Scientist: What surface does this 67-residue minibinder have to cover?

Colleague: A patch of helices and loops, mixing hydrophobic and polar side chains, on the bifunctional adenosylcobalamin biosynthesis protein from Rhodobacterales. All structures and binding outcomes here are computed, not measured.

Scientist: The target sequence is: MSKKFPKLTLILGGANSGKSAFAEKLVISSGMYKNYIATAQAFDDEMQKKIDKHQKDRGGNWNTIEAPLDILPLPKKGIVLIDCLTLWLSNNLLEDKDINTENFINACLDANHVVCVSNETGLGVVPDNYLARKFRTAQGQLNQQVAAQSDLVVQVIAGIPLVLKGELPENIS

The starting binder is: MREPSPRALRLAEELRQFYEFAGFSVEIEIDPDAAEDDDPGTTTFLARLYDSDDPDDPVNSLQLRVR

Modelled complex:
Amino acid sequence: MSKKFPKLTLILGGANSGKSAFAEKLVISSGMYKNYIATAQAFDDEMQKKIDKHQKDRGGNWNTIEAPLDILPLPKKGIVLIDCLTLWLSNNLLEDKDINTENFINACLDANHVVCVSNETGLGVVPDNYLARKFRTAQGQLNQQVAAQSDLVVQVIAGIPLVLKGELPENIS
Amino acid sequence: MREPSPRALRLAEELRQFYEFAGFSVEIEIDPDAAEDDDPGTTTFLARLYDSDDPDDPVNSLQLRVR
């Protein structure tokens, strides 16, 4: 079985699951030039300070791209960490914009290596409102379409990765 | 600061439910920095999203304008 790093990876998890920390660890383990696409919006100065602090804590070995709405084009060299697809989707939906999932997946497949972080919608009751239902459908479709094209799919639960598809690279497992 | 309309409060709660369903903890408040001459009848909320229990580590903030 090949030991090379996966071309497209999807990391799923809920709130406080450790999904972002695991995704960062996976990207660091690749030894590649690291691109970070931050989809967070920073409306206020306090949030901007948190974003700046996180970038500083990650160090100078990451090329950080702030892209809350338009994440394309993706860097074609090294590895790309997108944290996260859920915020990217919700940012666009709140602006009354749909994302183009096919274009996104094609860009991922055209890039060198891409690791996506996304929230897993829970098994709980779907909220009874239009925005929540529209988001539920779009998030589910996005996760399913990305997972179908991914070489590696991992669900992080309580900080523990559960591999759903593919295999972790040897130097992380 | 104006009292938000019942509609504005309902939409803020729907947004809270939306983000909680999406896997975030949500803090929503009336934006204290909203300009005084903003559109009358509009309520401006500031939402902060968290993906951890650390209240000093929000993962998103956004302005929500509700009429």

We'll call the best design so far the parent. Would the first candidate, Y19L+D56S+D57G, in the binder's helix and a loop, outcompete it?

Colleague: Plausibly not; they are predicted to be evenly matched. Neither has a reliable placement on the target, so no contacts can be assigned.

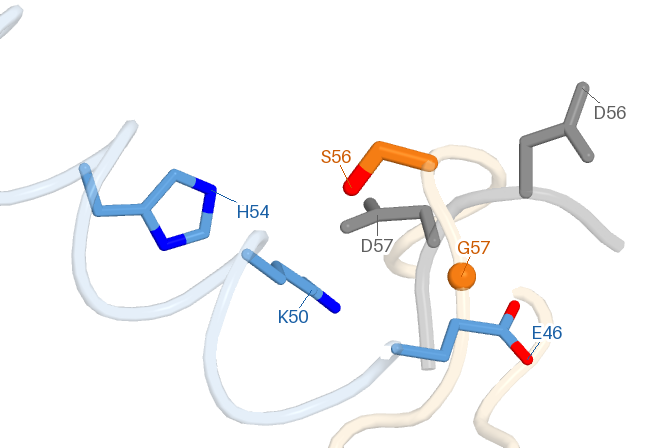
D56S and D57G with target Glu46, Lys50 and His54, showing old side chains in gray, new ones in orange and target residues in blue. The close-ups each come from a single predicted structure, whose polar contacts are dashed; some don't hold up in repeat predictions, and the text doesn't count them.

Scientist: Could Q17V+A22F+D53L, adding hydrophobic groups to helix and loop, give a tighter hold?

Colleague: No, the predicted hold stays similar, and the placement uncertain.

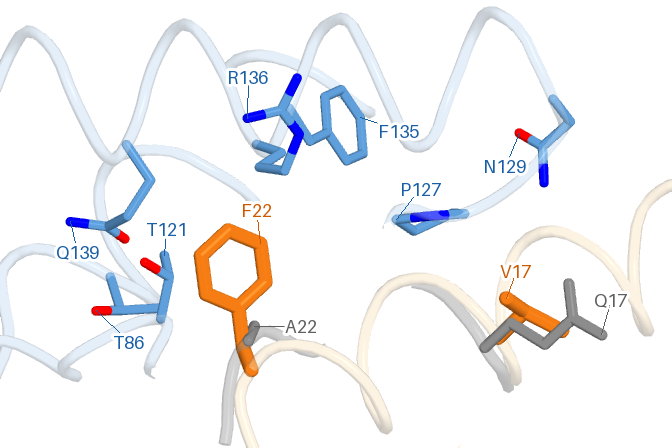
Q17V and A22F with target Pro127, Asn129 and Phe135.

Scientist: Does D31V+D57M, removing two loop charges, weaken binding?

Colleague: No, predicted binding looks unaffected, still without a settled position.

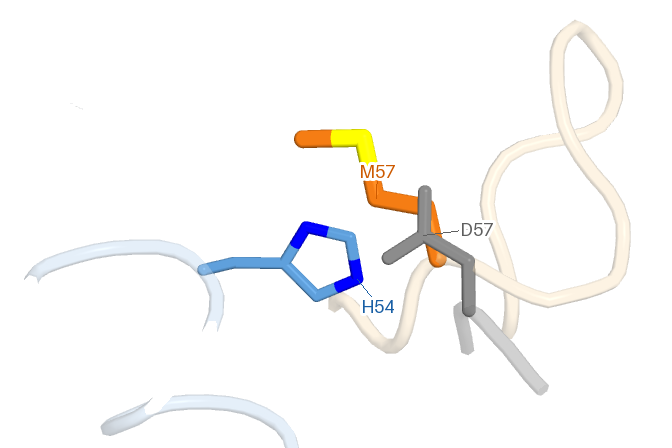
D57M with target His54.

Scientist: What does P58R+L64Y, in a loop and the third strand, do to the strength of the complex?

Colleague: Nothing notable is predicted, and no dependable interface emerges.

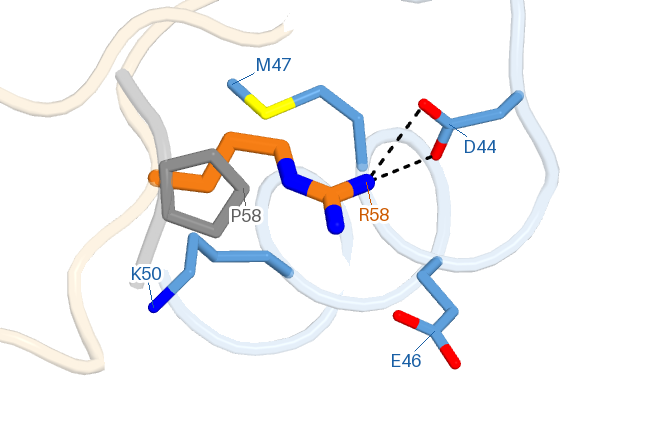
P58R with target Asp44, Glu46, Met47 and Lys50.

Scientist: True or false: F18D+R48S+D51H, spanning helix, second strand and loop, makes a weaker binder.

Colleague: True, as modelled. With neither design reliably placed, contacts cannot say why.

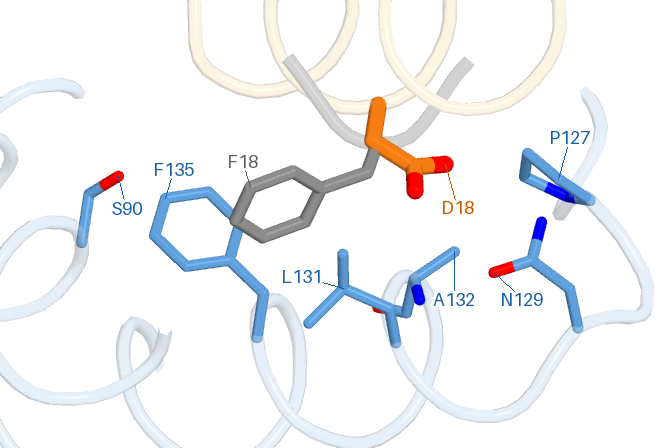
F18D with target Leu131, Ala132 and Phe135.

Scientist: Is F21L+A22L+G23S, at the helix's end, worse at binding than the parent?

Colleague: No, they're predicted to be comparable, and both remain unplaced.

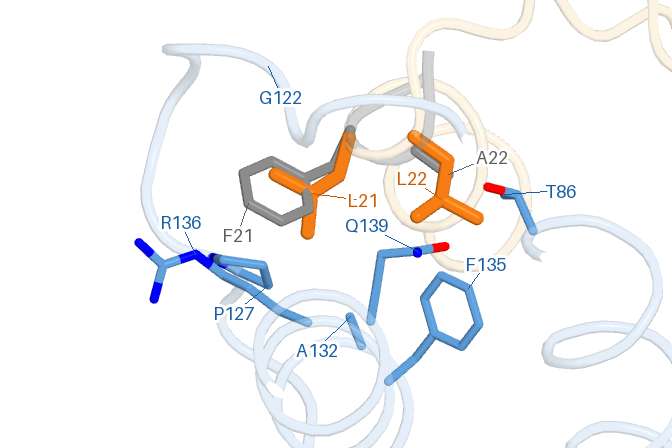
F21L and A22L with target Pro127, Phe135 and Arg136.

Scientist: Would F18M+F21Y, replacing two helix phenylalanines, outcompete the parent?

Colleague: Yes, it is predicted to, and becomes the parent. An interface now takes shape. Binder Met18 rests against target Leu131, Ala132 and Phe135. Binder Tyr21 meets target Thr121, Val126, Pro127 and Phe135, and hydrogen-bonds to Arg136. A flexible hydrophobic chain and a ring with a polar tip probably suit this patch, though their contributions can't be separated.

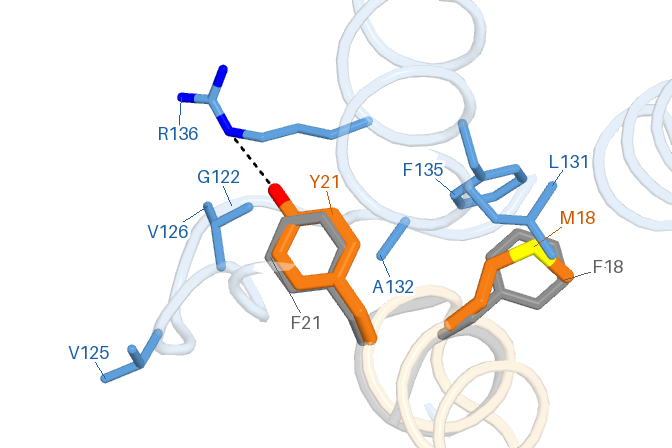
F18M and F21Y with target Val126, Leu131, Phe135 and Arg136.

Scientist: Binder Pro58 lies against target Met47 and Lys50, while binder Leu64 grazes target Leu94. Could P58E+L64M tighten the hold?

Colleague: No, the computed hold is similar. Binder Glu58 keeps the target's Met47 but approaches its like-charged Asp44, and binder Met64 finds no lasting partner.

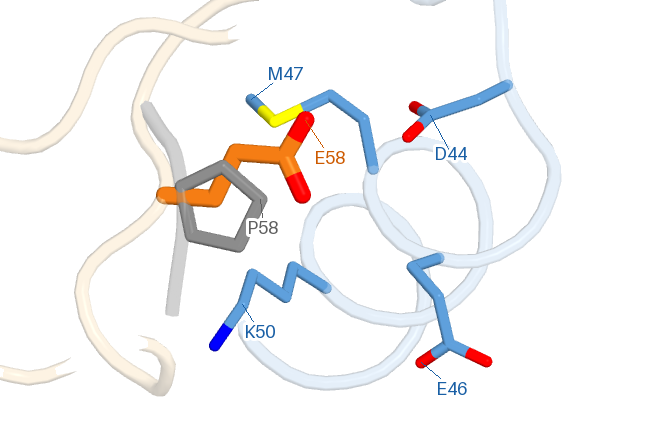
P58E with target Asp44, Glu46, Met47 and Lys50.

Scientist: Binder Ala22 touches target Phe135 and bonds through its backbone to Asn119. Binder Asp31 skims target Phe43, and binder Asp57 pairs with target Lys50 and His54. Does A22T+D31S+D57E weaken binding?

Colleague: Yes, it is expected to. Binder Thr22 keeps both contacts, but Ser31 has none, and Glu57 loses the salt bridge and hydrogen bond. Binder Tyr21 also leaves target Phe135. These losses may outweigh new hydrogen bonds elsewhere.

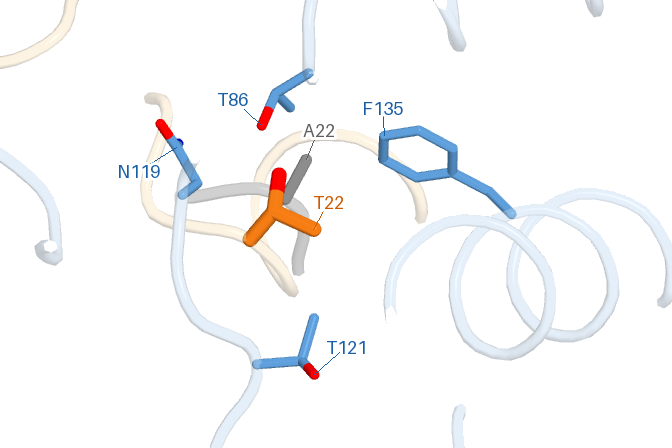
A22T with target Thr86, Asn119, Thr121 and Phe135.

Scientist: What does M18E+D57E do to the complex, given binder Met18's hydrophobic contacts and Asp57's salt bridge?

Colleague: It weakens it greatly in the prediction, leaving no reliable placement. A charge against target Leu131 and Phe135 is probably costly, although both swaps may contribute.

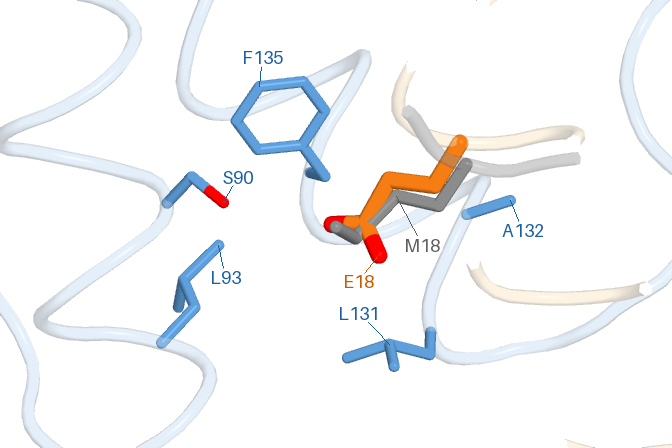
M18E with target Leu131, Ala132 and Phe135.

Scientist: Besides Tyr21's contacts, binder Gln17 touches target Pro127 and bonds to Asn129. Binder Ser61 bonds to target Gln41, Phe43 and Asp44. True or false: Q17F+Y21A+S61D makes a weaker binder.

Colleague: True, it's predicted to be weaker, with uncertain placement. Alanine can't fill the tyrosine's space, and aspartate may repel target Asp44, but neither is tested alone.

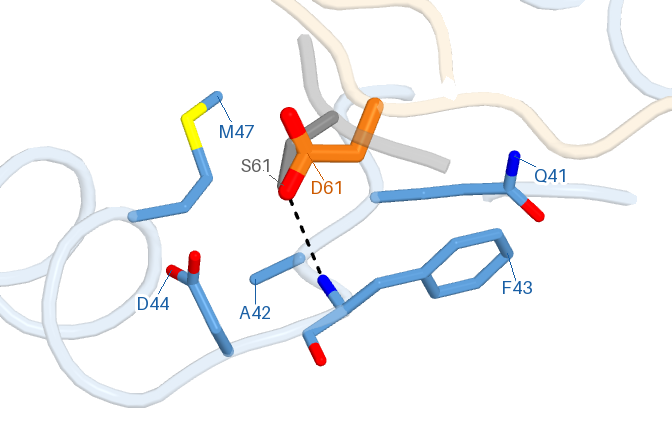
S61D with target Gln41, Phe43, Asp44 and Met47.

Scientist: Binder Tyr19 sits on target Leu94, and binder Phe24 on target Thr86 and Leu87. Is Y19D+F24M+S61R, which also changes that bonded serine, worse at binding?

Colleague: Yes, far worse as modelled, and no longer reliably placed. Possibly the lost rings matter, or arginine is too bulky beside the target's backbone.

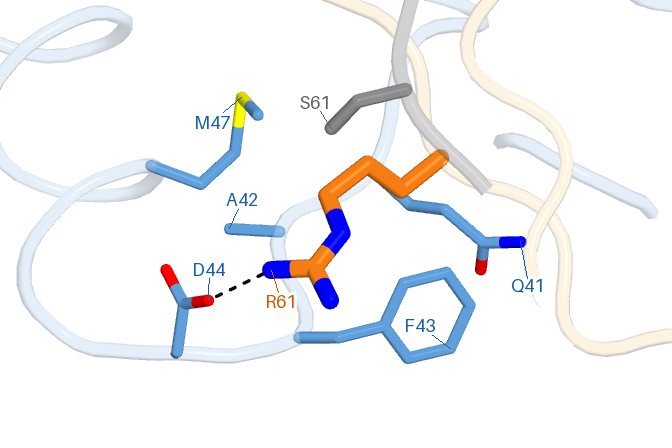
S61R with target Gln41, Phe43, Asp44 and Met47.

Scientist: Binder Asp51 bonds to target Asn16 and forms a salt bridge with Lys19. Binder Asn60 bonds to target Gln41 and touches Leu87. Would A22T+D51A+N60K, also revisiting the alanine by target Phe135, outcompete the parent?

Colleague: No, it would plausibly lose; the prediction is weaker and the placement doubtful. Disturbing two polar attachments may be responsible, though A22T could share the blame.

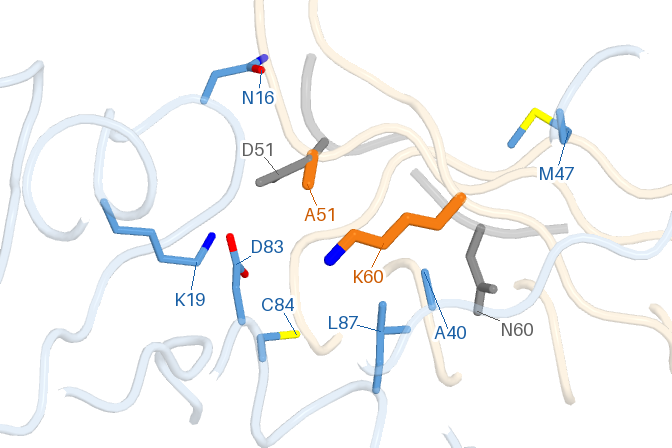
D51A and N60K with target Asn16, Lys19 and Leu87.

Scientist: Binder Leu62 only brushes target Gln41, Phe43 and Leu94. Could Y19L+S61T+L62N, also changing the tyrosine on target Leu94 and the bonded serine, tighten the hold?

Colleague: Yes, a tighter hold is predicted, making this the parent. Binder Thr61 bonds to the target backbone at Gln41 and Phe43 and packs against Phe43 and Met47. Binder Asn62 bonds to target Gln41 and Asn91 and touches Leu94, while binder Asn60 also reaches target Asn91. Binder Leu19 merely grazes target Ser90, so the strand is the likelier source of the gain.

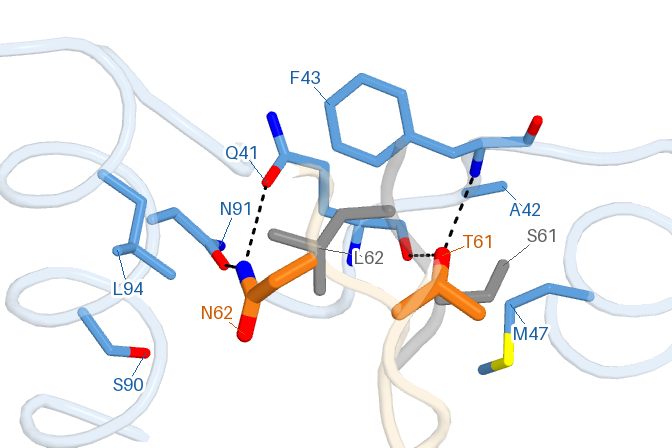
S61T and L62N with target Gln41, Phe43, Asn91 and Leu94.

Scientist: Binder Leu15 touches target Leu94, binder Ser25 has no steady partner, and binder Pro58 earlier lay on target Met47 and Lys50. Does L15V+S25G+P58L weaken binding?

Colleague: No, it strengthens predicted binding and is carried forward. Binder Val15 touches target Leu94 and Leu131, Gly25 stays free, and binder Leu58 meets target Glu46 and Met47. Binder Leu19 and Leu64 settle onto target Leu94 too. Broader hydrophobic packing probably outweighs the loss of binder Asp51's salt bridge.

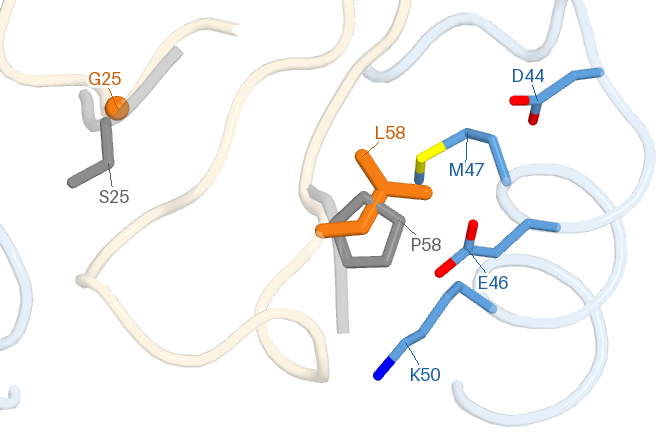
S25G and P58L with target Glu46, Met47 and Lys50.

Scientist: Binder Leu46 covers target Phe43 and Asp44, Gln17 bonds to target Asn129, and Phe24 covers target Thr86 and Leu87. What does Q17E+F24N+L46H do to the complex?

Colleague: It weakens it sharply in the model. Binder Glu17 preserves the glutamine's contacts, but Asn24 and His46 disengage, suggesting that lost hydrophobic packing is the cost.

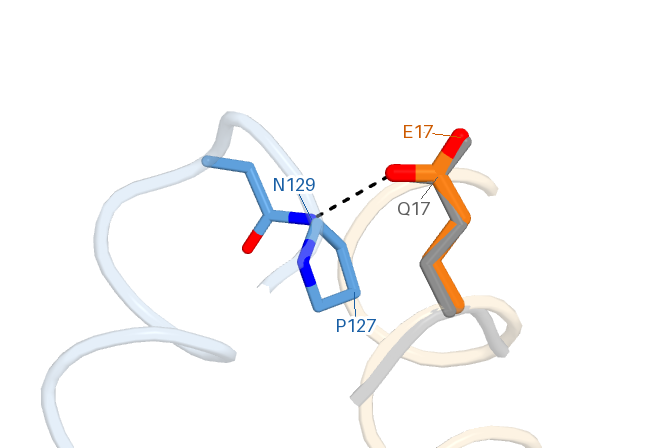
Q17E with target Pro127 and Asn129.

Scientist: Binder Asn60 bonds to target Gln41 and Asn91, and binder Thr61 to the target backbone. True or false: N60L+T61Y makes a weaker binder.

Colleague: True, it's predicted to be much weaker. Both new residues only skim the target, their hydrogen bonds are gone, and binder Leu58 loses its packing. Leucine's side chain can't hydrogen-bond, and tyrosine may be too large here.

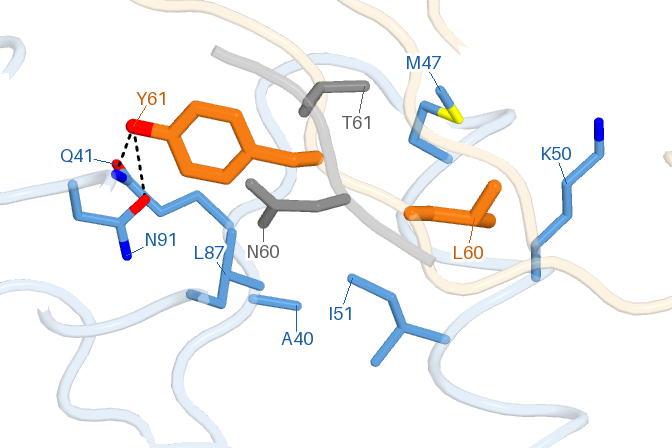
N60L and T61Y with target Ala40, Gln41, Met47 and Asn91.

Scientist: Binder Val59 lightly touches target Ala40, Met47 and Leu87, while Leu46 covers target Phe43 and Asp44. Is L46H+V59I worse at binding?

Colleague: Yes, it's computed to be worse. Yet binder His46 keeps its packing and gains a bond to target Asp44, and Ile59 resembles the valine. Those contacts don't explain the result, though binder Asp51 loses a bond to target Asn16 and Thr61 loses its packing on target Phe43.

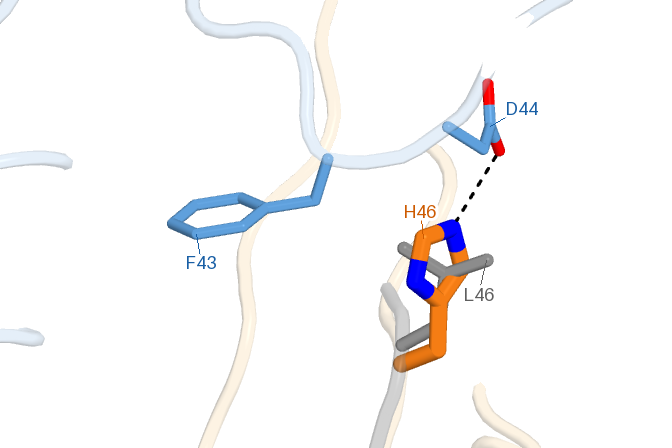
L46H with target Phe43 and Asp44.

Scientist: Which design comes out best overall?

Colleague: The one carrying L15V+F18M+Y19L+F21Y+S25G+P58L+S61T+L62N. It has a confidently modelled interface and is predicted to bind far better than the start.

Its sequence is: MREPSPRALRLAEEVRQMLEYAGFGVEIEIDPDAAEDDDPGTTTFLARLYDSDDPDDLVNTNQLRVR

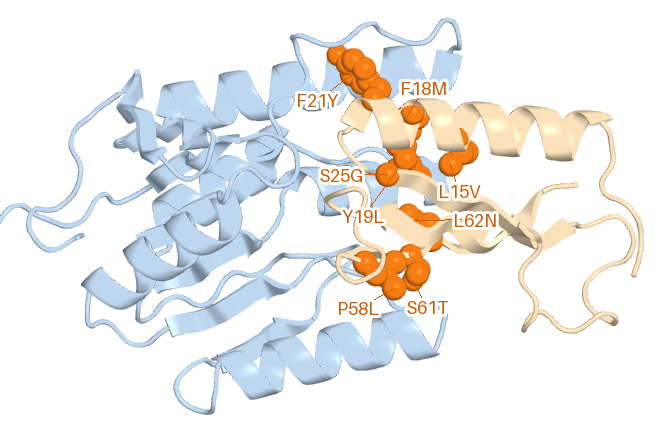
The final complex, with the target pale blue, the binder pale orange and changed side chains as orange spheres.

Scientist: So what does this target want from a binder?

Colleague: The predictions favor two main contact areas, though grouped swaps leave individual credit uncertain. On the binder's helix, they favor hydrophobic Val15, Met18 and Leu19 around the target's Leu94, Leu131 and Phe135, with Tyr21 reaching the target's Arg136. Just beyond, binder Phe24 covers target Thr86 and Leu87.

On the binder's third strand, they favor compact polar Asn60, Thr61 and Asn62, bonding to the target's Gln41, Phe43 backbone and Asn91. Binder Leu46 and Leu58 add packing on target Phe43 and Met47.

They argue against acidic residues at binder position 18, stripping the rings from 21 or 24, histidine at 46, replacing the asparagine at 60 with leucine or lysine, and bulky or charged side chains at 61.